Designing a minibinder against Trichlorobacter FabA/FabZ

The target is the beta-hydroxyacyl-(acyl-carrier-protein) dehydratase FabA/FabZ from Trichlorobacter.

Target sequence: MPFQCLVATLLNPDPTTYLPHRYPFVMLDQVLEQQPGSFARARYRTSAALQAYPQTLLVEAVAQLSGIAAVEQQGEGGFLAAVDQARFGRAPQLGETLEVTARIIKSFGRLCLVEGQVLVGDEELLHVTLTLGIGPL

Starting binder: SNDAESKELEAFLKEVKKLEKKFEKEGKLSKSELFGLKSIKVIMKAALKMAKAGNEEFAKNAEQIKEVYDYAKKLLEKIEKQ

In silico complex, binder last:
Amino acid sequence: MPFQCLVATLLNPDPTTYLPHRYPFVMLDQVLEQQPGSFARARYRTSAALQAYPQTLLVEAVAQLSGIAAVEQQGEGGFLAAVDQARFGRAPQLGETLEVTARIIKSFGRLCLVEGQVLVGDEELLHVTLTLGIGPL
Amino acid sequence: SNDAESKELEAFLKEVKKLEKKFEKEGKLSKSELFGLKSIKVIMKAALKMAKAGNEEFAKNAEQIKEVYDYAKKLLEKIEKQ
């Protein structure tokens, strides 16, 4: 499971253990920019189906986008090895559109250090540094 | 490959030692140099955790990874005391 592509992990169809009802786990409305091995930016829209919006979902959103940013080859995926630092702003509110970015800042072997951010408009809801491992699916 | 990792580790160590010499001569590092040094420390720490967890790739090079990590950590501590 840890070696699955983050995109494939995002598409796990039964996340009832996390939410009160099944939703498309991936709240990916749109990947706006992708530079494999370097950077990705995406837009996510919160939905009424989320009755509580824990701030840990923001970290998960960055982790998922990090896989899109880091994976360069078909047949590989990413897993979250560590969250090295996280600074939270406020929790997202119902109906807000989140802009998520993930940038690879250093690599060593199959490890990538990623800097990520979640914004609503000009407001920063999360700044995070995490380490992603890349491996075969 | 294992050879590629060892070469990366040699390059990281050389960079840390270069930054150490600059710090000893000039008393400071630029913001980008400090960021780079911190980044080396963080990714080496992650690699050591993976080695301890049994990842064969990192376990093979654990001593070299630790050397780079220790150098980066010691230099950062020295900088923070000023």
């Amino acid at each position: 499971m840890p070696f699955q592509c983050l995109v494939a992990t995002l598409l796990n169809p039964d996340p009832t253990t996390y939410l009160p009802h099944r939703y498309p786990f991936v709240m990916l409305d749109q990947v706006l920019e992708q530079q494999p091995g370097s950077f990705a930016r995406a837009r996510y829209r919160t939905s009424a189906a989320l009755q509580a919006y824990p701030q840990t979902l923001l970290v998960e959103a960055v982790a998922q986008l990090s896989g899109i940013a880091a994976v360069e080859q078909q047949g590989e995926g990413g897993f979250l090895a560590a969250v090295d630092q996280a600074r939270f702003g406020r929790a997202p509110q119902l109906g807000e559109t989140l802009e998520v970015t993930a940038r690879i800042i250093k690599s060593f072997g199959r490890l990538c250090l990623v800097e990520g951010q979640v914004l609503v408009g000009d407001e920063e809801l999360l700044h995070v540094t995490l380490t992603l491992g890349i491996g075969p699916l | 490959s294992n050879d590629a990792e060892s070469k990366e580790l040699e390059a990281f160590l050389k960079e840390v030692k270069k930054l150490e010499k600059k710090f000893e001569k000039e008393g400071k590092l630029s913001k980008s140099e400090l960021f780079g040094l911190k980044s080396i420390k963080v990714i080496m720490k992650a690699a050591l955790k993976m080695a301890k967890a049994g990842n064969e790739e990192f376990a093979k090079n654990a001593e070299q990874i630790k050397e780079v990590y220790d150098y980066a950590k010691k230099l950062l501590e020295k900088i923070e005391k000023q």

All structures and binding outcomes here come from computation, not measurement.

Q: In the binder's second helix, Ser39 and Ile40 both touch target Lys106. Would the S39W/I40Q variant bind more weakly than the starting design, or more strongly?

A: Far more weakly, the prediction says. The variant cannot be placed reliably on the target, so its contacts are unknown. Tryptophan may be too bulky here, or glutamine too polar.

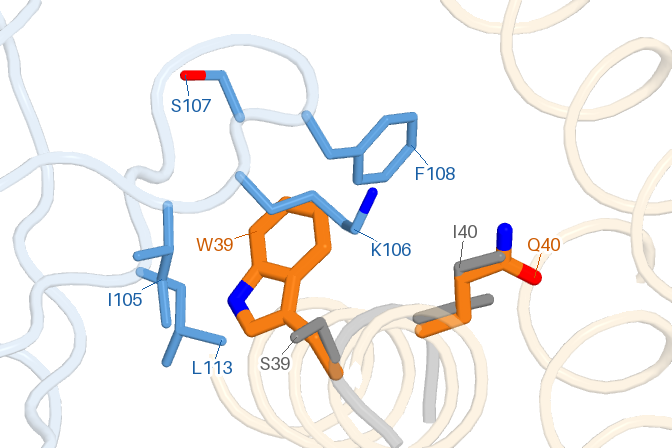
S39W and I40Q overlaid on the earlier pose near target Lys106, with old side chains gray, new ones orange and target residues blue. The close-ups each come from a single predicted structure, whose polar contacts are dashed; the text counts only contacts that most of the models share.

Q: Further along that helix, Ala46 meets target Thr131 and Met50 meets target Leu111. How does predicted affinity change with A46P and M50F?

A: Predicted affinity rises, and this design becomes the running best. Pro46 still meets Thr131, Phe50 reaches target Ala81 as well as Leu111, and binder Ile43 gains target Leu113. The aromatic ring may cover the nonpolar surface better, though neither mutation can be credited alone.

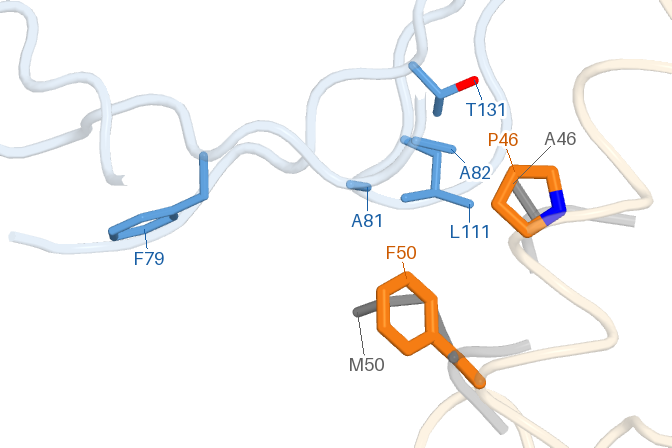
M50F and A46P beside target Phe79, Ala81, Ala82, Leu111 and Thr131.

Q: Phe12, in the binder's first helix, rests against target Lys106 and Phe108, while loop residue Glu57 forms a salt bridge with target Arg110. Which bin suits F12Y with E57N: stronger binder, weaker binder, or no change?

A: Weaker binder, as modelled. Tyr12 keeps Lys106 and hydrogen-bonds to the backbone of target Ser107, but leaves Phe108. Neutral Asn57 only grazes Arg110. The new hydrogen bond probably cannot repay the lost ring contact and charge pairing.

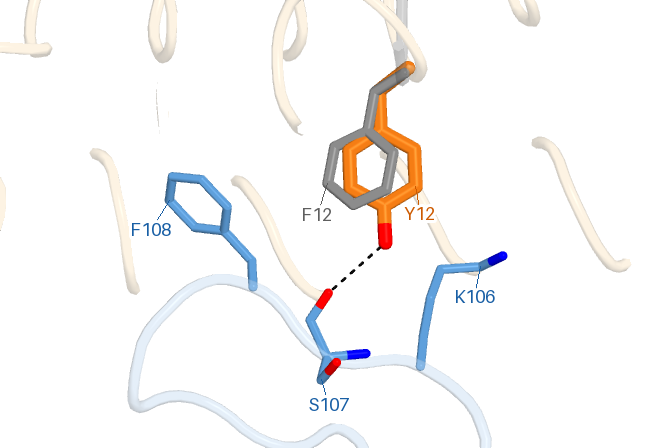
F12Y beside target Lys106, Ser107 and Phe108.

Q: Binder Phe50 lies against target Ala81 and Leu111, and Glu57 pairs with target Arg110. Would the F50W/E57P variant be preferred over the running best?

A: No, the running best is predicted to bind far better. Trp50 keeps Leu111 and trades Ala81 for target Phe79, while Pro57 makes no lasting contact. The missing salt bridge, a stiffened loop or the larger ring could each contribute.

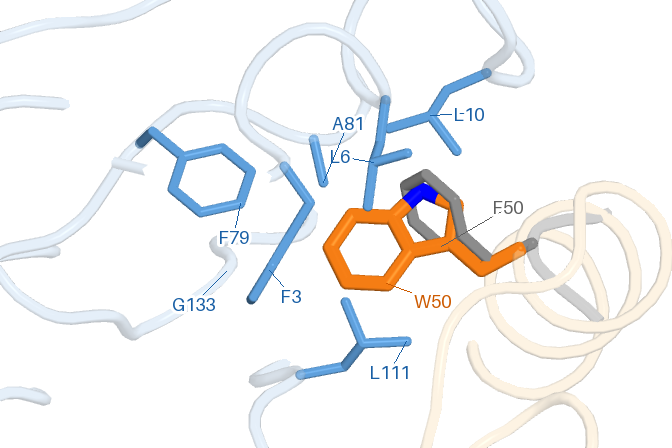
F50W near target Phe79, Ala81 and Leu111, with the old binder overlaid on the new pose.

Q: In the binder's first helix, Glu8 touches target Phe108 and hydrogen-bonds to the backbone of target Gly109. Binder Pro46 touches target Thr131. How would you characterise the effect of E8I with P46L?

A: Very unfavourable: predicted binding suffers greatly. The binder adopts another pose, with Ile8 on target Pro54 and Leu57, and Leu46 on target Val59, Val83 and Ala86. The added hydrophobic side chains may favour a competing placement.

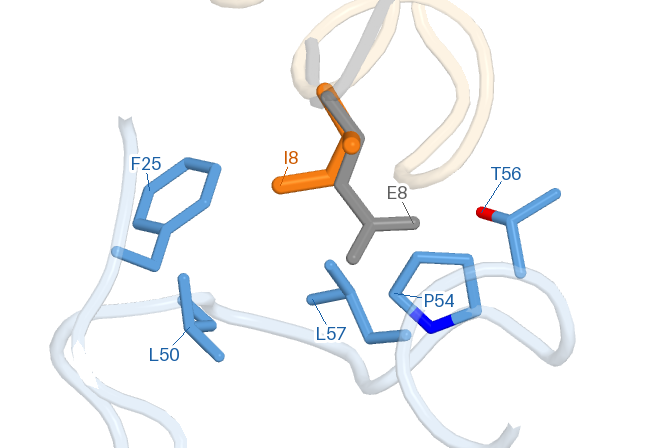
E8I near target Pro54 and Leu57, with the old binder overlaid on the new pose.

Q: The binder's terminal Ser1 has no stable target contact, while Met44, in its second helix, touches target Phe108. Does S1N with M44F reduce binding?

A: Yes, it reduces predicted binding. Asn1 stays unengaged and Phe44 still touches Phe108, but binder Ile43 loses that ring and Glu8 loses its hydrogen bond to target Gly109. Rigid phenylalanine may crowd a space that flexible methionine fits.

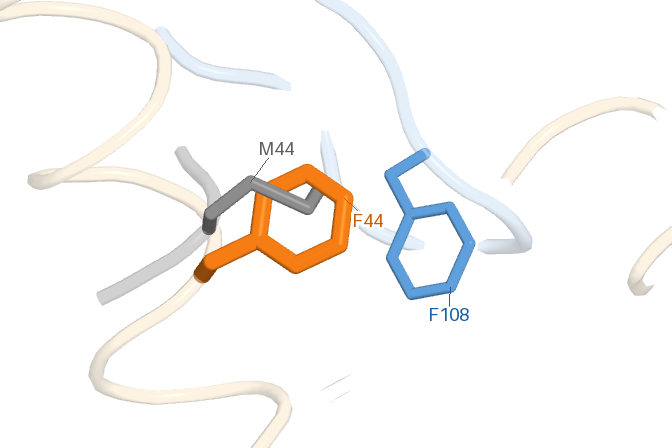
M44F beside target Phe108.

Q: Binder Pro46 sits on target Thr131, while Ala72, in the third helix, has no regular partner on the target. Would the P46L/A72I variant bind more weakly than the running best, or more strongly?

A: Much more weakly, by prediction. The pose changes, putting Leu46 against target Val59, Val83, Ala86 and Phe88, while Ile72 remains unengaged. Both P46L designs relocate, which suggests that leucine drives the move, although it is never tested alone.

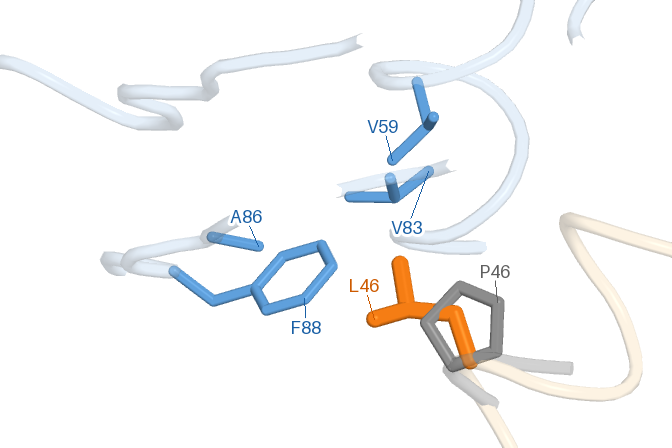
P46L near target Val59, Val83, Ala86 and Phe88, with the old binder overlaid on the new pose.

Q: Val42, in the binder's second helix, contacts target Asp84 and Leu113, and Glu57 pairs with target Arg110. What happens to predicted affinity with V42A and E57D?

A: Predicted affinity rises, and both mutations join A46P and M50F in the running best. Ala42 keeps the same neighbours and Asp57 keeps the salt bridge, though binder Glu8 loses its hydrogen bond to target Gly109. Shorter side chains may allow a closer fit, but the contacts do not explain the gain.

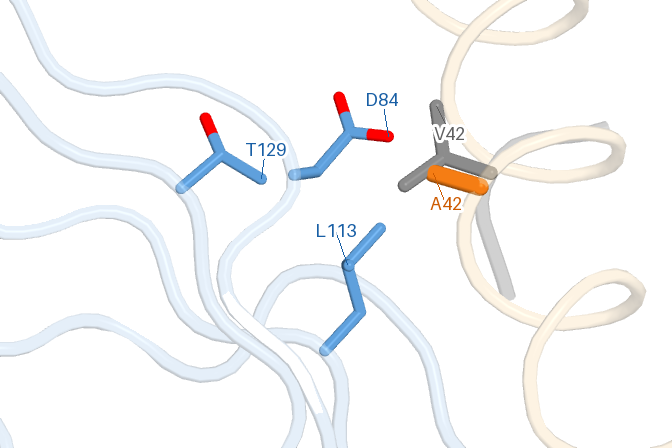
V42A beside target Asp84, Leu113 and Thr129.

Q: Binder Glu8 still touches target Phe108, and Ile40 touches target Lys106. Does E8A with I40F belong under stronger binder, weaker binder, or no change?

A: Weaker binder, by a large predicted margin. No dependable pose emerges. Alanine may offer Phe108 too little surface, or phenylalanine may fit poorly beside Lys106.

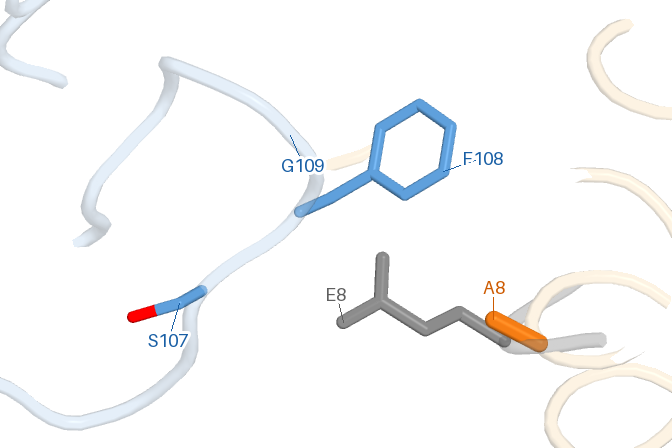
E8A overlaid on the earlier pose near target Ser107, Phe108 and Gly109.

Q: Binder Phe12 contacts target Lys106 and Phe108, and Ala47, in the second helix, also meets Phe108. Would the F12D/A47Q variant be preferred for engaging the target?

A: No, the running best is expected to bind far better. Asp12 forms a salt bridge with Lys106 but leaves Phe108, while Gln47 touches target Phe108 and Leu111. Binder Ile43, Pro46 and Phe58 lose their contacts with target Leu113, Ala82 and Phe108, respectively. The polar replacements probably loosen the hydrophobic cluster.

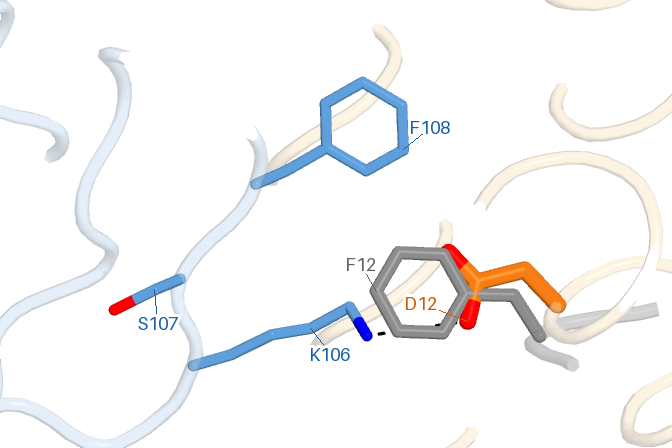
F12D beside target Lys106, Ser107 and Phe108.

Q: Binder Ser39 adjoins target Lys106, and Ala42 adjoins target Asp84 and Leu113. What is the effect of S39R with A42S on binding?

A: Strongly unfavourable: modelled binding suffers. Arg39 lies on target Ile105 and Leu113, and Ser42 retains only Leu113. Binder Phe35 loses Ile105, while binder Ile40 and Ile43 lose Lys106. A long, positive arginine may crowd or repel that lysine.

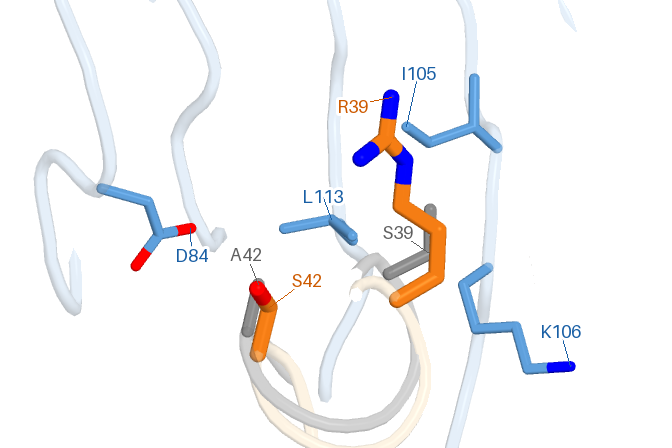
S39R and A42S beside target Asp84, Ile105, Lys106 and Leu113.

Q: In the binder's second helix, Phe35 covers target Ile105, while Ile43 spans target Lys106 to Phe108 and Leu111 to Leu113. Does F35A with I43M reduce binding?

A: Yes, predicted binding drops sharply. Ala35 makes no consistent contact, and Met43 holds only the Lys106 to Phe108 stretch. Alanine seems too short to reach Ile105, and branched isoleucine may bridge the neighbouring strands better than methionine.

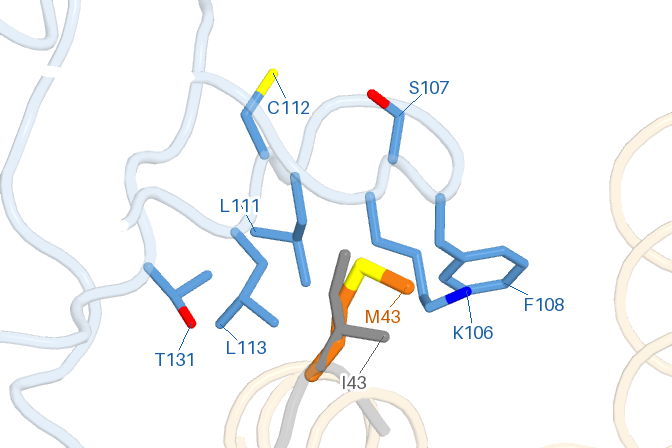
I43M beside target Lys106 to Phe108, Leu111 to Leu113, and Thr131.

Q: Binder Phe12 touches target Lys106 and Phe108, and Pro46 now meets target Ala82, Leu111 and Thr131. Would the F12W/P46I variant bind more weakly than the running best, or more strongly?

A: More weakly, according to the prediction. Both new residues keep the same partners, but binder Glu8 loses Phe108. The extra bulk may disturb the fit, though the contacts offer little explanation.

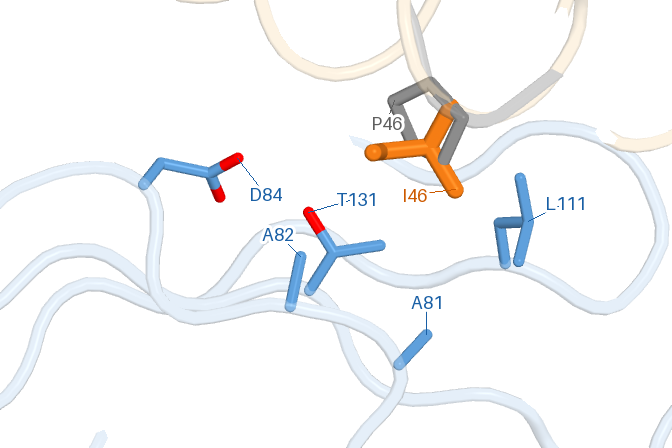
P46I near target Ala82, Leu111 and Thr131, with the old binder overlaid on the new pose.

Q: Binder Ala42 touches target Asp84 and Leu113, and Phe50 now rests on target Phe79 and Ala81. How does predicted affinity respond to A42R with F50W?

A: Predicted affinity falls steeply. Arg42 keeps its neighbours, adding a salt bridge to Asp84 and a hydrogen bond to target Gln85, while Trp50 loses Ala81. Both Trp50 designs fare badly, so that ring may be oversized, but burying arginine could also cost more than its new bonds return.

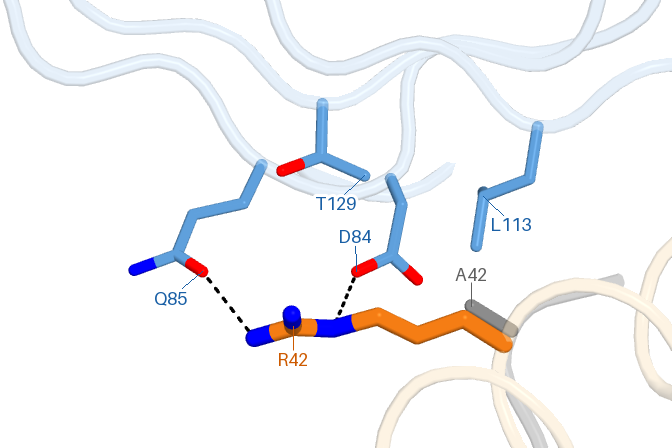
A42R beside target Asp84, Gln85 and Leu113.

Q: In the binder's first helix, Leu9 and Phe12 both contact target Phe108, and Phe12 also meets target Lys106. Is the L9N/F12K design a stronger binder, a weaker binder, or unchanged?

A: A far weaker binder in the prediction, with no trustworthy placement. Polar side chains probably strip hydrophobic cover from Phe108, and Lys12 may repel Lys106.

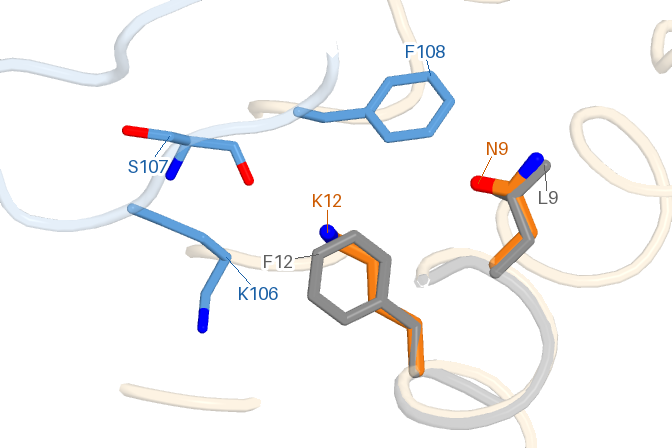
F12K and L9N overlaid on the earlier pose near target Lys106, Ser107 and Phe108.

Q: Binder Leu9 leans on target Phe108, and Phe35 on target Ile105. Would the L9K/F35Y variant be preferred over the running best?

A: No, computed binding is far better for the running best. The variant sits differently, with Lys9 hydrogen-bonded to target Thr56. Tyr35 touches target Phe79, Gly135 and Leu137 and hydrogen-bonds to the backbone of target Pro136. As with L9N, losing a hydrophobic partner for Phe108 may undermine the original pose.

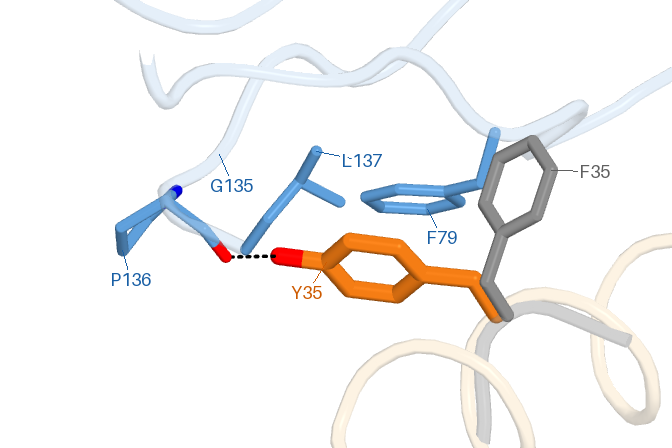
F35Y near target Phe79, Gly135, Pro136 and Leu137, with the old binder overlaid on the new pose.

The best design overall carries V42A, A46P, M50F and E57D. It is predicted to bind far better than the starting design, and its interface is modelled with confidence.

Final binder: SNDAESKELEAFLKEVKKLEKKFEKEGKLSKSELFGLKSIKAIMKPALKFAKAGNEDFAKNAEQIKEVYDYAKKLLEKIEKQ

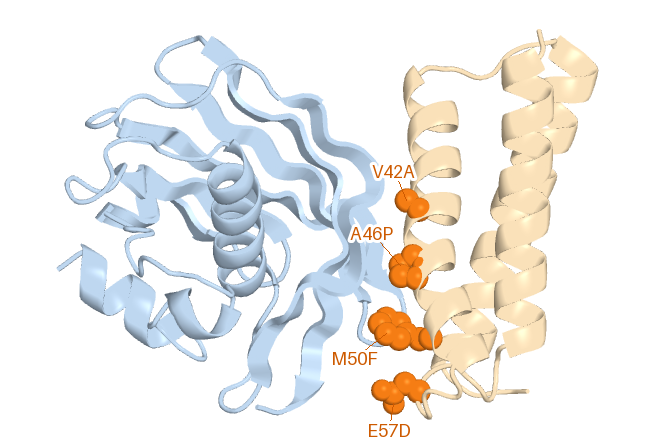
The final complex, with the target pale blue, the binder pale orange and the mutated side chains as orange spheres.

The predictions favour a mostly hydrophobic cradle around target Phe108, built from binder Leu9, Phe12, Ile43, Met44, Ala47, Phe58 and Ile65 and edged by Glu5 and Glu8. Along the second helix, they favour phenylalanine at 35 over target Ile105, a small residue at 39 and isoleucine at 40 beside target Lys106, and branched Ile43 across the strands. Compact Ala42 and Pro46 suit the surface around target Leu113 and Thr131, Phe50 covers target Phe79 and Ala81, and an acidic residue at 57 pairs with target Arg110.

The predictions disfavour polar or charged residues at binder positions 9 and 12, bulky ones at 39 and 42, leucine or isoleucine at 46, tryptophan at 50, and loss of the charge at 57. Because the mutations come in pairs, each of these preferences is an inference. Across the designs, keeping the existing packing intact appears to matter more than adding a hydrogen bond or salt bridge.